# Side-chain changes in a minibinder directed at a Woesebacteria protein

The surface covered by the binder consisted mainly of one helix and its adjoining loops, where hydrophobic side chains lay between charged ones. It belonged to the pyridoxamine 5'-phosphate oxidase N-terminal domain-containing protein of Candidatus Woesebacteria.

Target sequence: MGDLNKLAKEVIKKNQYLALSTVRADGKPWTCILAYIFDDNYNFYYVSLPTSEHSKHIEKSKNVSFAIYDSTQGFGLGAGLQVEAEAEKLNEEKIPEISKMYFERKYPYGNISNDFTVGLKKMIESGVYFFYKLTPIHIWINDPNVDTDRRVEVFAK

Starting minibinder, 67 residues: HRPKTRLEQLQDQALRAFQGLIRAMKALARSPLGGKDPAKQQDVAEALGPALEVAEEAIEERKRLKQ

Predicted starting complex, target first:
């Protein structure tokens, strides 16, 4: 039996960007692309300006969804994740812990440069940029080894 | 339209300087000489200092406001 939980972990580890969907005040969807990190419990984090469109949407509606996938895979061969989550802006006291994860992750597409790291750390410390947390409620994966395009929930008990 | 606080003004300036750093870094990455282009390397170095200086002023203002 293929372990879809293991496949989902591989998708998370080998990708770097997620597509986040937020809800506008009028109920219409919005989508943006964000670099992410994750912790051992598979919560996700990213960095954004609080004045960005998706940040403003989250202030009014924390319910979001996002996808992680490798767009370079051949037709029918890739696995991807669909995630229902809650988003929140993190406060200043979380900066040391999350910053360590963010700048020390070994990113699949190449590590953050030293100059960008120094600059962005200062932008976060100064309150220009913030860390945001995505707490998954449900995670689904498509199984690339079956002939049907079906979502299967992973990490479920 | 409320007036921006001193902290907000410093944060805006820091963001503009950081965007300048990002532009310099992209120009270096796109150079025909690659990441070894001395003029582009200097542009990145010259952009980094001001970004750090303004951000540090914002950090100090945040500390002052918490007292």
């Amino acid at each position: 039996m293929g372990d879809l939980n293991k496949l989902a972990k591989e998708v998370i580890k080998k990708n770097q960007y997620l597509a986040l969907s937020t809800v506008r005040a009028d109920g219409k969807p919005w989508t943006c692309i964000l670099a992410y990190i994750f912790d051992d419990n598979y919560n996700f984090y990213y960095v954004s300006l609080p004045t960005s469109e998706h940040s403003k949407h989250i202030e009014k509606s924390k319910n979001v969804s996002f996808a992680i996938y490798d767009s370079t895979q051949g037709f029918g061969l890739g696995a991807g994740l669909q995630v229902e989550a809650e988003a929140e802006k993190l406060n200043e006291e979380k900066i040391p812990e999350i910053s360590k994860m963010y700048f020390e992750r070994k990113y699949p597409y190449g590590n953050i440069s030293n100059d960008f790291t120094v600059g962005l750390k200062k932008m976060i410390e100064s309150g220009v940029y913030f860390f945001y947390k995505l707490t998954p409620i449900h995670i689904w994966i498509n199984d690339p080894n079956v002939d049907t395009d079906r979502r299967v929930e992973v990490f479920a008990k | 339209h409320r007036p921006k606080t001193r902290l907000e003004q410093l944060q805006d300036q820091a963001l503009r300087a950081f965007q300048g750093l990002i532009r310099a870094m992209k120009a270096l990455a796109r150079s025909p000489l690659g990441g070894k282009d001395p003029a582009k390397q200097q542009d990145v170095a010259e952009a980094l200092g001001p970004a750090l200086e303004v951000a540090e002023e914002a950090i100090e203002e945040r500390k002052r406001l918490k007292q």

The binder's first helix met target residues including Phe116, Met123 and Val128, while its second ran past Asp115, Lys122 and Glu125 towards Glu92. Each variant was made from, and compared with, the best design so far, termed the reference. All structures and binding outcomes were computed, and none was measured.

## F18M, E56D and I59K

Together, F18M, E56D and I59K were predicted to weaken binding greatly. Unlike the binder's Phe18, methionine did not reach target Tyr129, while Asp56 kept the salt bridge to target Lys122. The new Lys59 paired with target Glu125 but lay near the like charge of Lys122. Either the lost ring or this repulsion may have contributed.

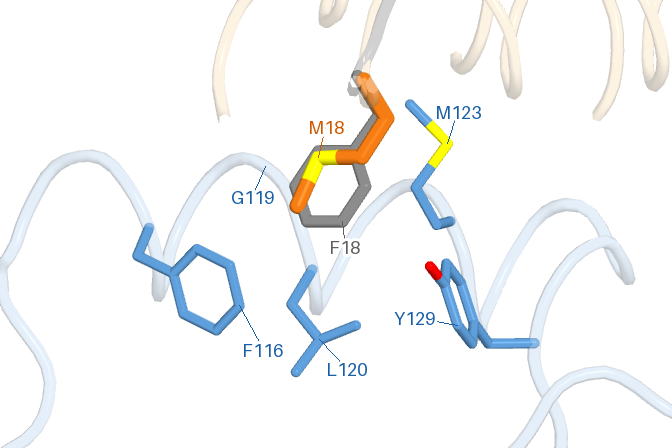
F18M, with the old side chain in gray, the new in orange, and target Phe116, Gly119, Leu120, Met123 and Tyr129 in blue. Dashes in these pictures mark polar contacts in a single prediction; the discussion ignores those that don't recur across predictions.

## E56D

Alone, E56D was predicted to improve binding, and this variant became the reference. Both acids formed a salt bridge from the second helix to target Lys122, although the shorter aspartate may have given up less flexibility in doing so. The preceding loss therefore probably arose from F18M, I59K or both.

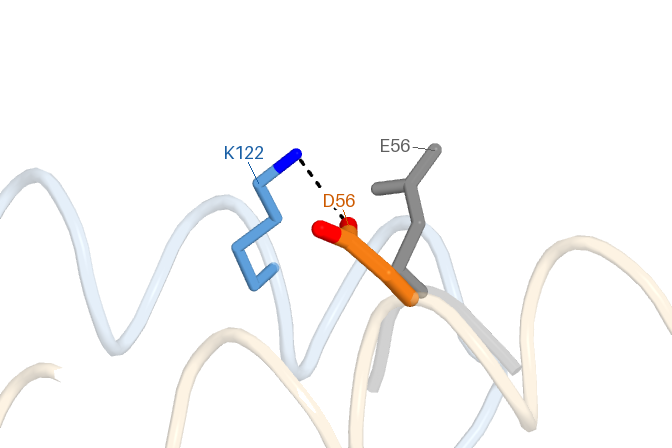
E56D beside target Lys122.

## Q11A and V44Q

The variant carrying Q11A and V44Q ranked far worse. In the reference, binder Gln11 hydrogen-bonded to the backbone of target Ser126 and rested against Val128, while binder Val44 touched target Asp115. Alanine cannot supply that hydrogen bond, but the variant could not be placed reliably, leaving its contacts unknown.

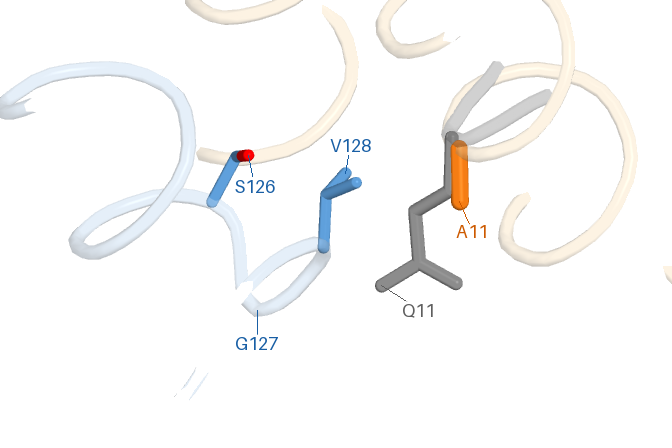
Q11A with target Ser126, Gly127 and Val128.

## Q11N

Q11N made the design far less likely to bind, by the model. No dependable complex emerged. Asparagine retains glutamine's amide on a side chain one carbon shorter, which suggested that reaching the backbone of target Ser126 required the full length.

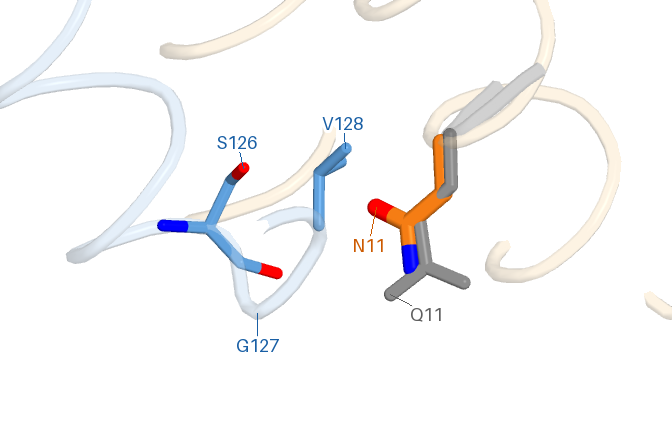
Q11N with target Ser126, Gly127 and Val128.

## L15W and F18Y

Combining L15W with F18Y was predicted to impair binding severely. On the first helix, Trp15 preserved leucine's contacts with target Leu49, Val128 and Tyr129, whereas Tyr18 lost target Phe116. Tryptophan's bulk, or a hydroxyl in a hydrophobic patch, may have been poorly accommodated. New packing elsewhere, against target Asp115 and Glu92, evidently did not compensate.

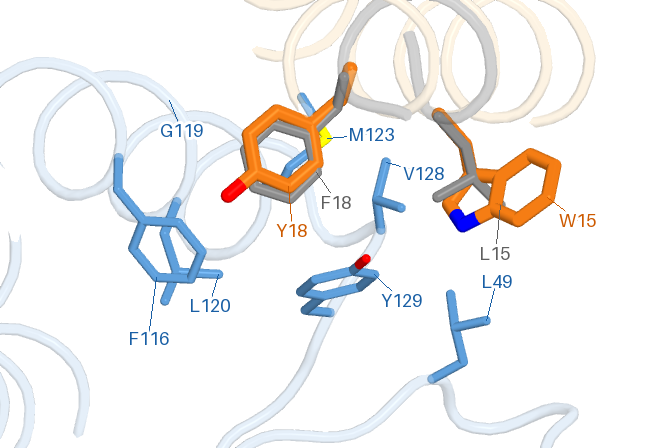
F18Y and L15W among target residues including Leu49, Phe116, Met123, Val128 and Tyr129.

## E57M

E57M left predicted binding essentially unchanged. Neither glutamate nor methionine at this second-helix position made lasting contact with the target, consistent with the charge being dispensable.

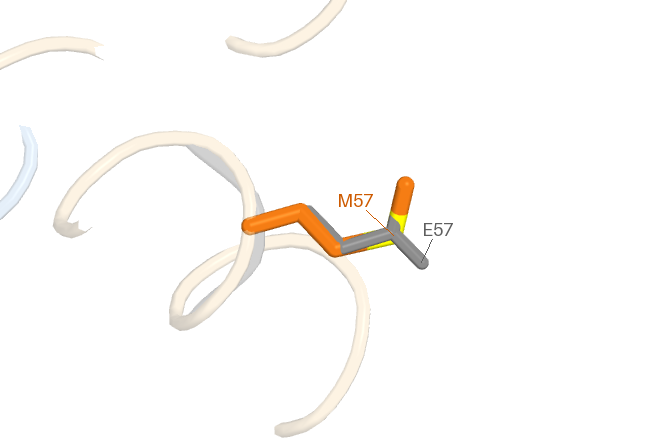
E57M, with no target residue near enough to be drawn.

## V44A and L48E

With V44A and L48E, the design was inferior by the score. Shortening binder Val44 removed its contact with target Asp115, and Glu48 brought a negative charge close to that aspartate, which leucine had only grazed. Lost packing and repulsion were both plausible causes.

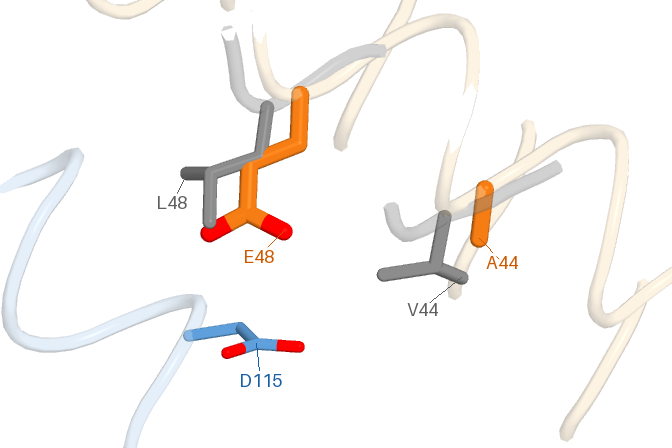
L48E and V44A near target Asp115.

## L52Q and D56E

The pair L52Q and D56E ranked worse. Binder Leu52 had lain against target Val118 and Lys122, but glutamine retained only Val118. Glu56 kept the salt bridge to target Lys122, yet it reversed the earlier favorable change, so the loss could not be assigned to L52Q.

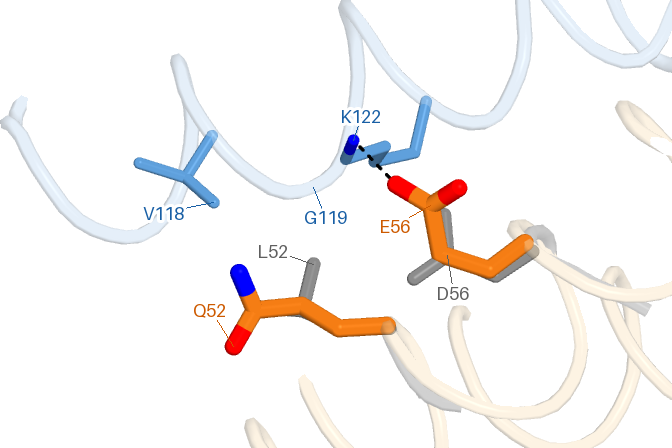
L52Q and D56E with target Val118, Gly119 and Lys122.

## L52E

The L52E variant ranked about level with the reference. Glutamate likewise kept target Val118 and lost Lys122, while binder Leu48 gained contact with Val118. Packing between position 52 and the target lysine thus appeared inessential.

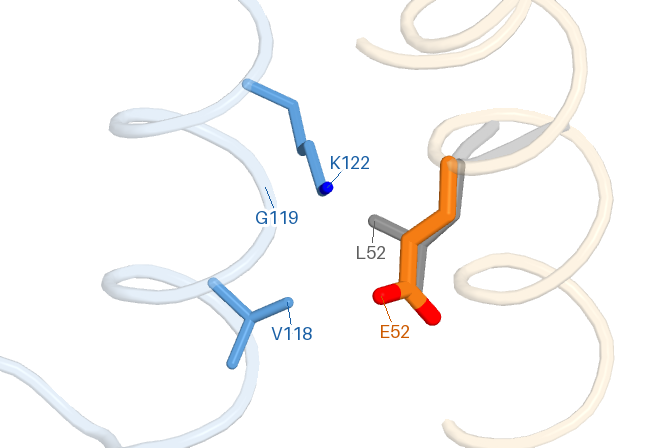
L52E with target Val118, Gly119 and Lys122.

## R30K and P50K

R30K and P50K were jointly predicted to strengthen binding, and both were carried forward. Neither binder position engaged the target steadily before or after, so contacts did not explain the gain. Replacing proline, which lacks a backbone hydrogen-bond donor, may have steadied the second helix, but the changes were not tested separately.

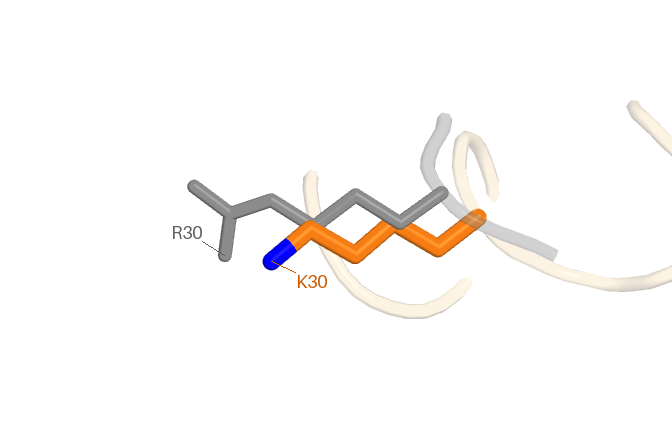
R30K, with no target residue within drawing distance.

## D56E and R62K

Introducing D56E with R62K had little effect on the ranking. Binder Glu56 still paired with target Lys122. Lys62 preserved arginine's salt bridge to target Glu92 and hydrogen bond to the Glu125 backbone, losing only the contact with Gly127. The earlier advantage of aspartate was not apparent in this combination.

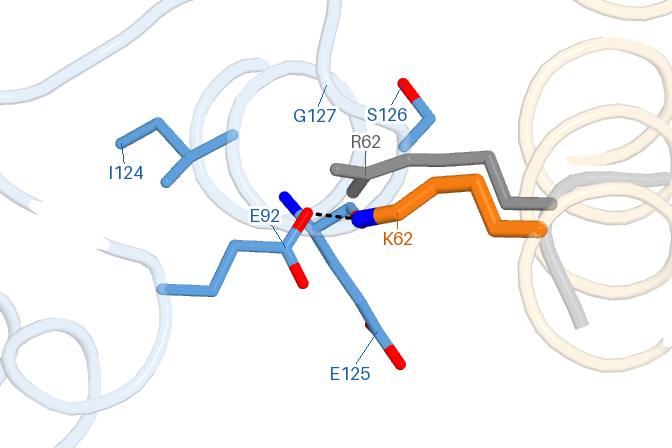
R62K with target Glu92 and Ile124 to Gly127.

## L15R, M25L and R62S

A variant with L15R, M25L and R62S was about as likely to bind as the reference, by the model. Binder Arg15 still met target Leu49 and Val128, presumably through its aliphatic stem, and Leu25 still met target Phe116. Ser62 lost all of arginine's steady contacts, which either contributed little or were offset by the other changes.

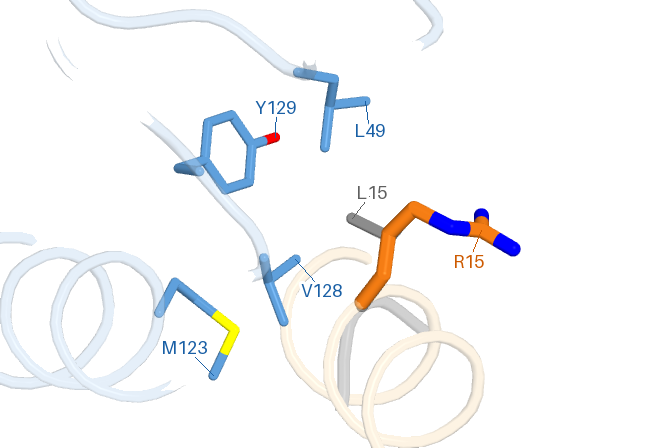
L15R with target Leu49, Met123, Val128 and Tyr129.

## L48D, I59P and R62E

The combination of L48D, I59P and R62E was far inferior by the score. Its position on the target was uncertain, so explanations rested on the reference. There, binder Leu48 adjoined target Asp115 and binder Arg62 paired with target Glu92, so acids at either site might be repelled. Proline could also have distorted the second helix.

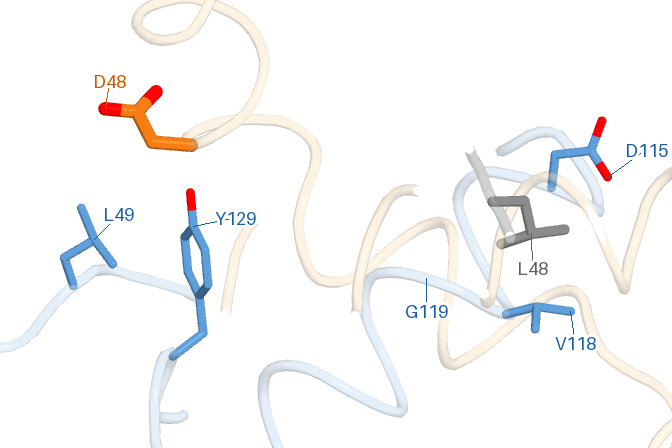
L48D laid onto the reference pose, with target Leu49, Asp115, Val118, Gly119 and Tyr129.

## Q11V, F18L and K66R

Q11V, F18L and K66R together ranked far worse. The model again found no reliable arrangement. Valine could not reproduce the hydrogen bond from binder Gln11 to target Ser126, and leucine probably filled less of the hydrophobic patch than binder Phe18. K66R conserved the charge that had paired with target Glu92 and seemed the least likely cause.

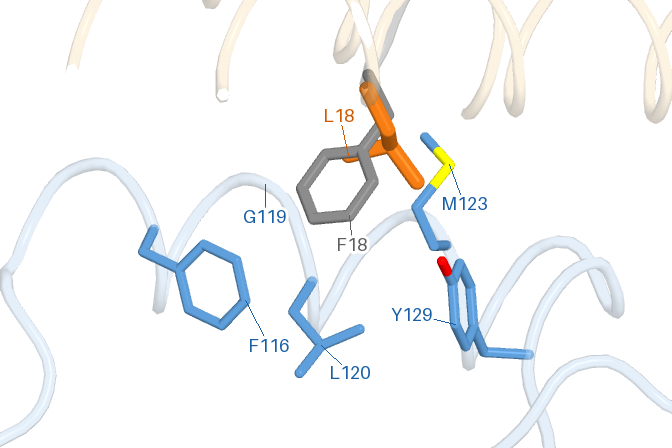
F18L laid onto the reference pose, with target Phe116, Gly119, Leu120, Met123 and Tyr129.

## A55G, E57M and I59A

The changes A55G, E57M and I59A were predicted to improve binding, and all entered the reference. Binder Ala55 had rested against target Lys122, whereas glycine lightly brushed Lys122, Met123 and Ser126. Ala59 retained isoleucine's contacts with target Glu125 and Ser126, and binder Asp56 gained packing against Lys122. Met57, previously neutral alone, still made no steady contact. Smaller side chains may have let the helix settle closer, although no single change could be credited.

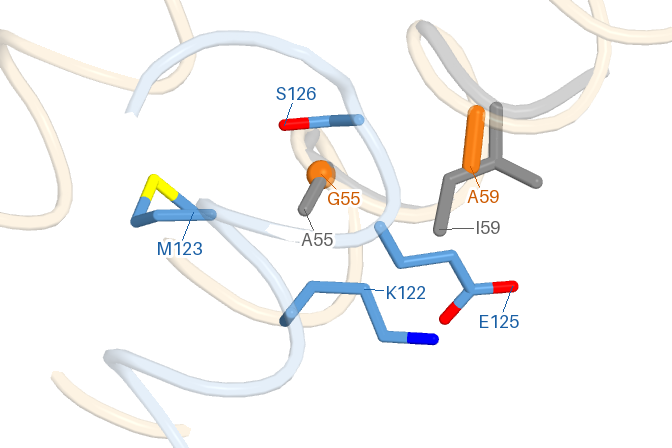
I59A and A55G with target Lys122, Met123, Glu125 and Ser126.

## R62K

On its own, R62K scarcely altered predicted binding. The binder's lysine maintained the interactions with target Glu92 and the Glu125 backbone but no longer lay against Ser126 or Gly127, suggesting that this packing mattered little.

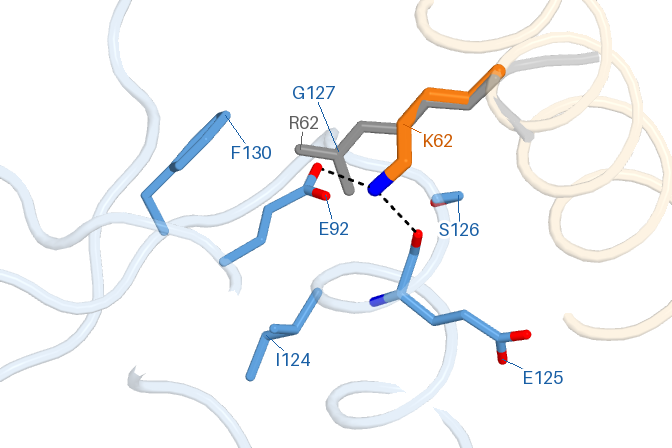
R62K with target Glu92, Ile124 to Gly127, and Phe130.

## The resulting design and the target's preferences

The best design carried R30K, P50K, A55G, E56D, E57M and I59A. It ranked far better than the starting design, and its interface was predicted with confidence.

Final sequence: HRPKTRLEQLQDQALRAFQGLIRAMKALAKSPLGGKDPAKQQDVAEALGKALEVGDMAAEERKRLKQ

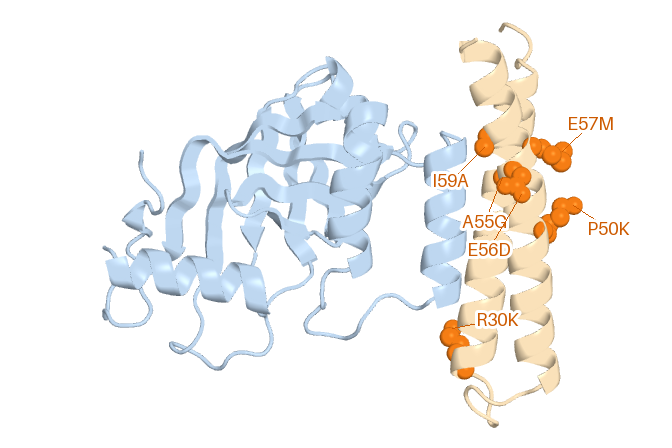
The final complex, with the target in pale blue, the binder in pale orange and side chains that differ from the start as orange spheres.

On the binder's first helix, the predictions favored Gln11, reaching the backbone of target Ser126, and Phe18, covering the patch around target Phe116, Met123 and Tyr129. Every variant altering either ranked far worse, although only Gln11 was changed in isolation. Binder Ala14, Leu15, Ile22 and Met25 completed this hydrophobic face, with Arg15 and Leu25 tolerated in one combination.

On the second helix, the predictions favored nonpolar residues at 44 and 48, an acid at 56 facing target Lys122 (aspartate in the direct comparison) and, as part of joint changes, small residues at 55 and 59 and lysine over proline at 50. Positions 52 and 62 were more permissive. The predictions argued against shortening Gln11 and, less certainly because the evidence came from combined changes, against replacing Phe18, introducing tryptophan at 15 or proline at 59, and placing like charges beside target Asp115, Glu92 or Lys122.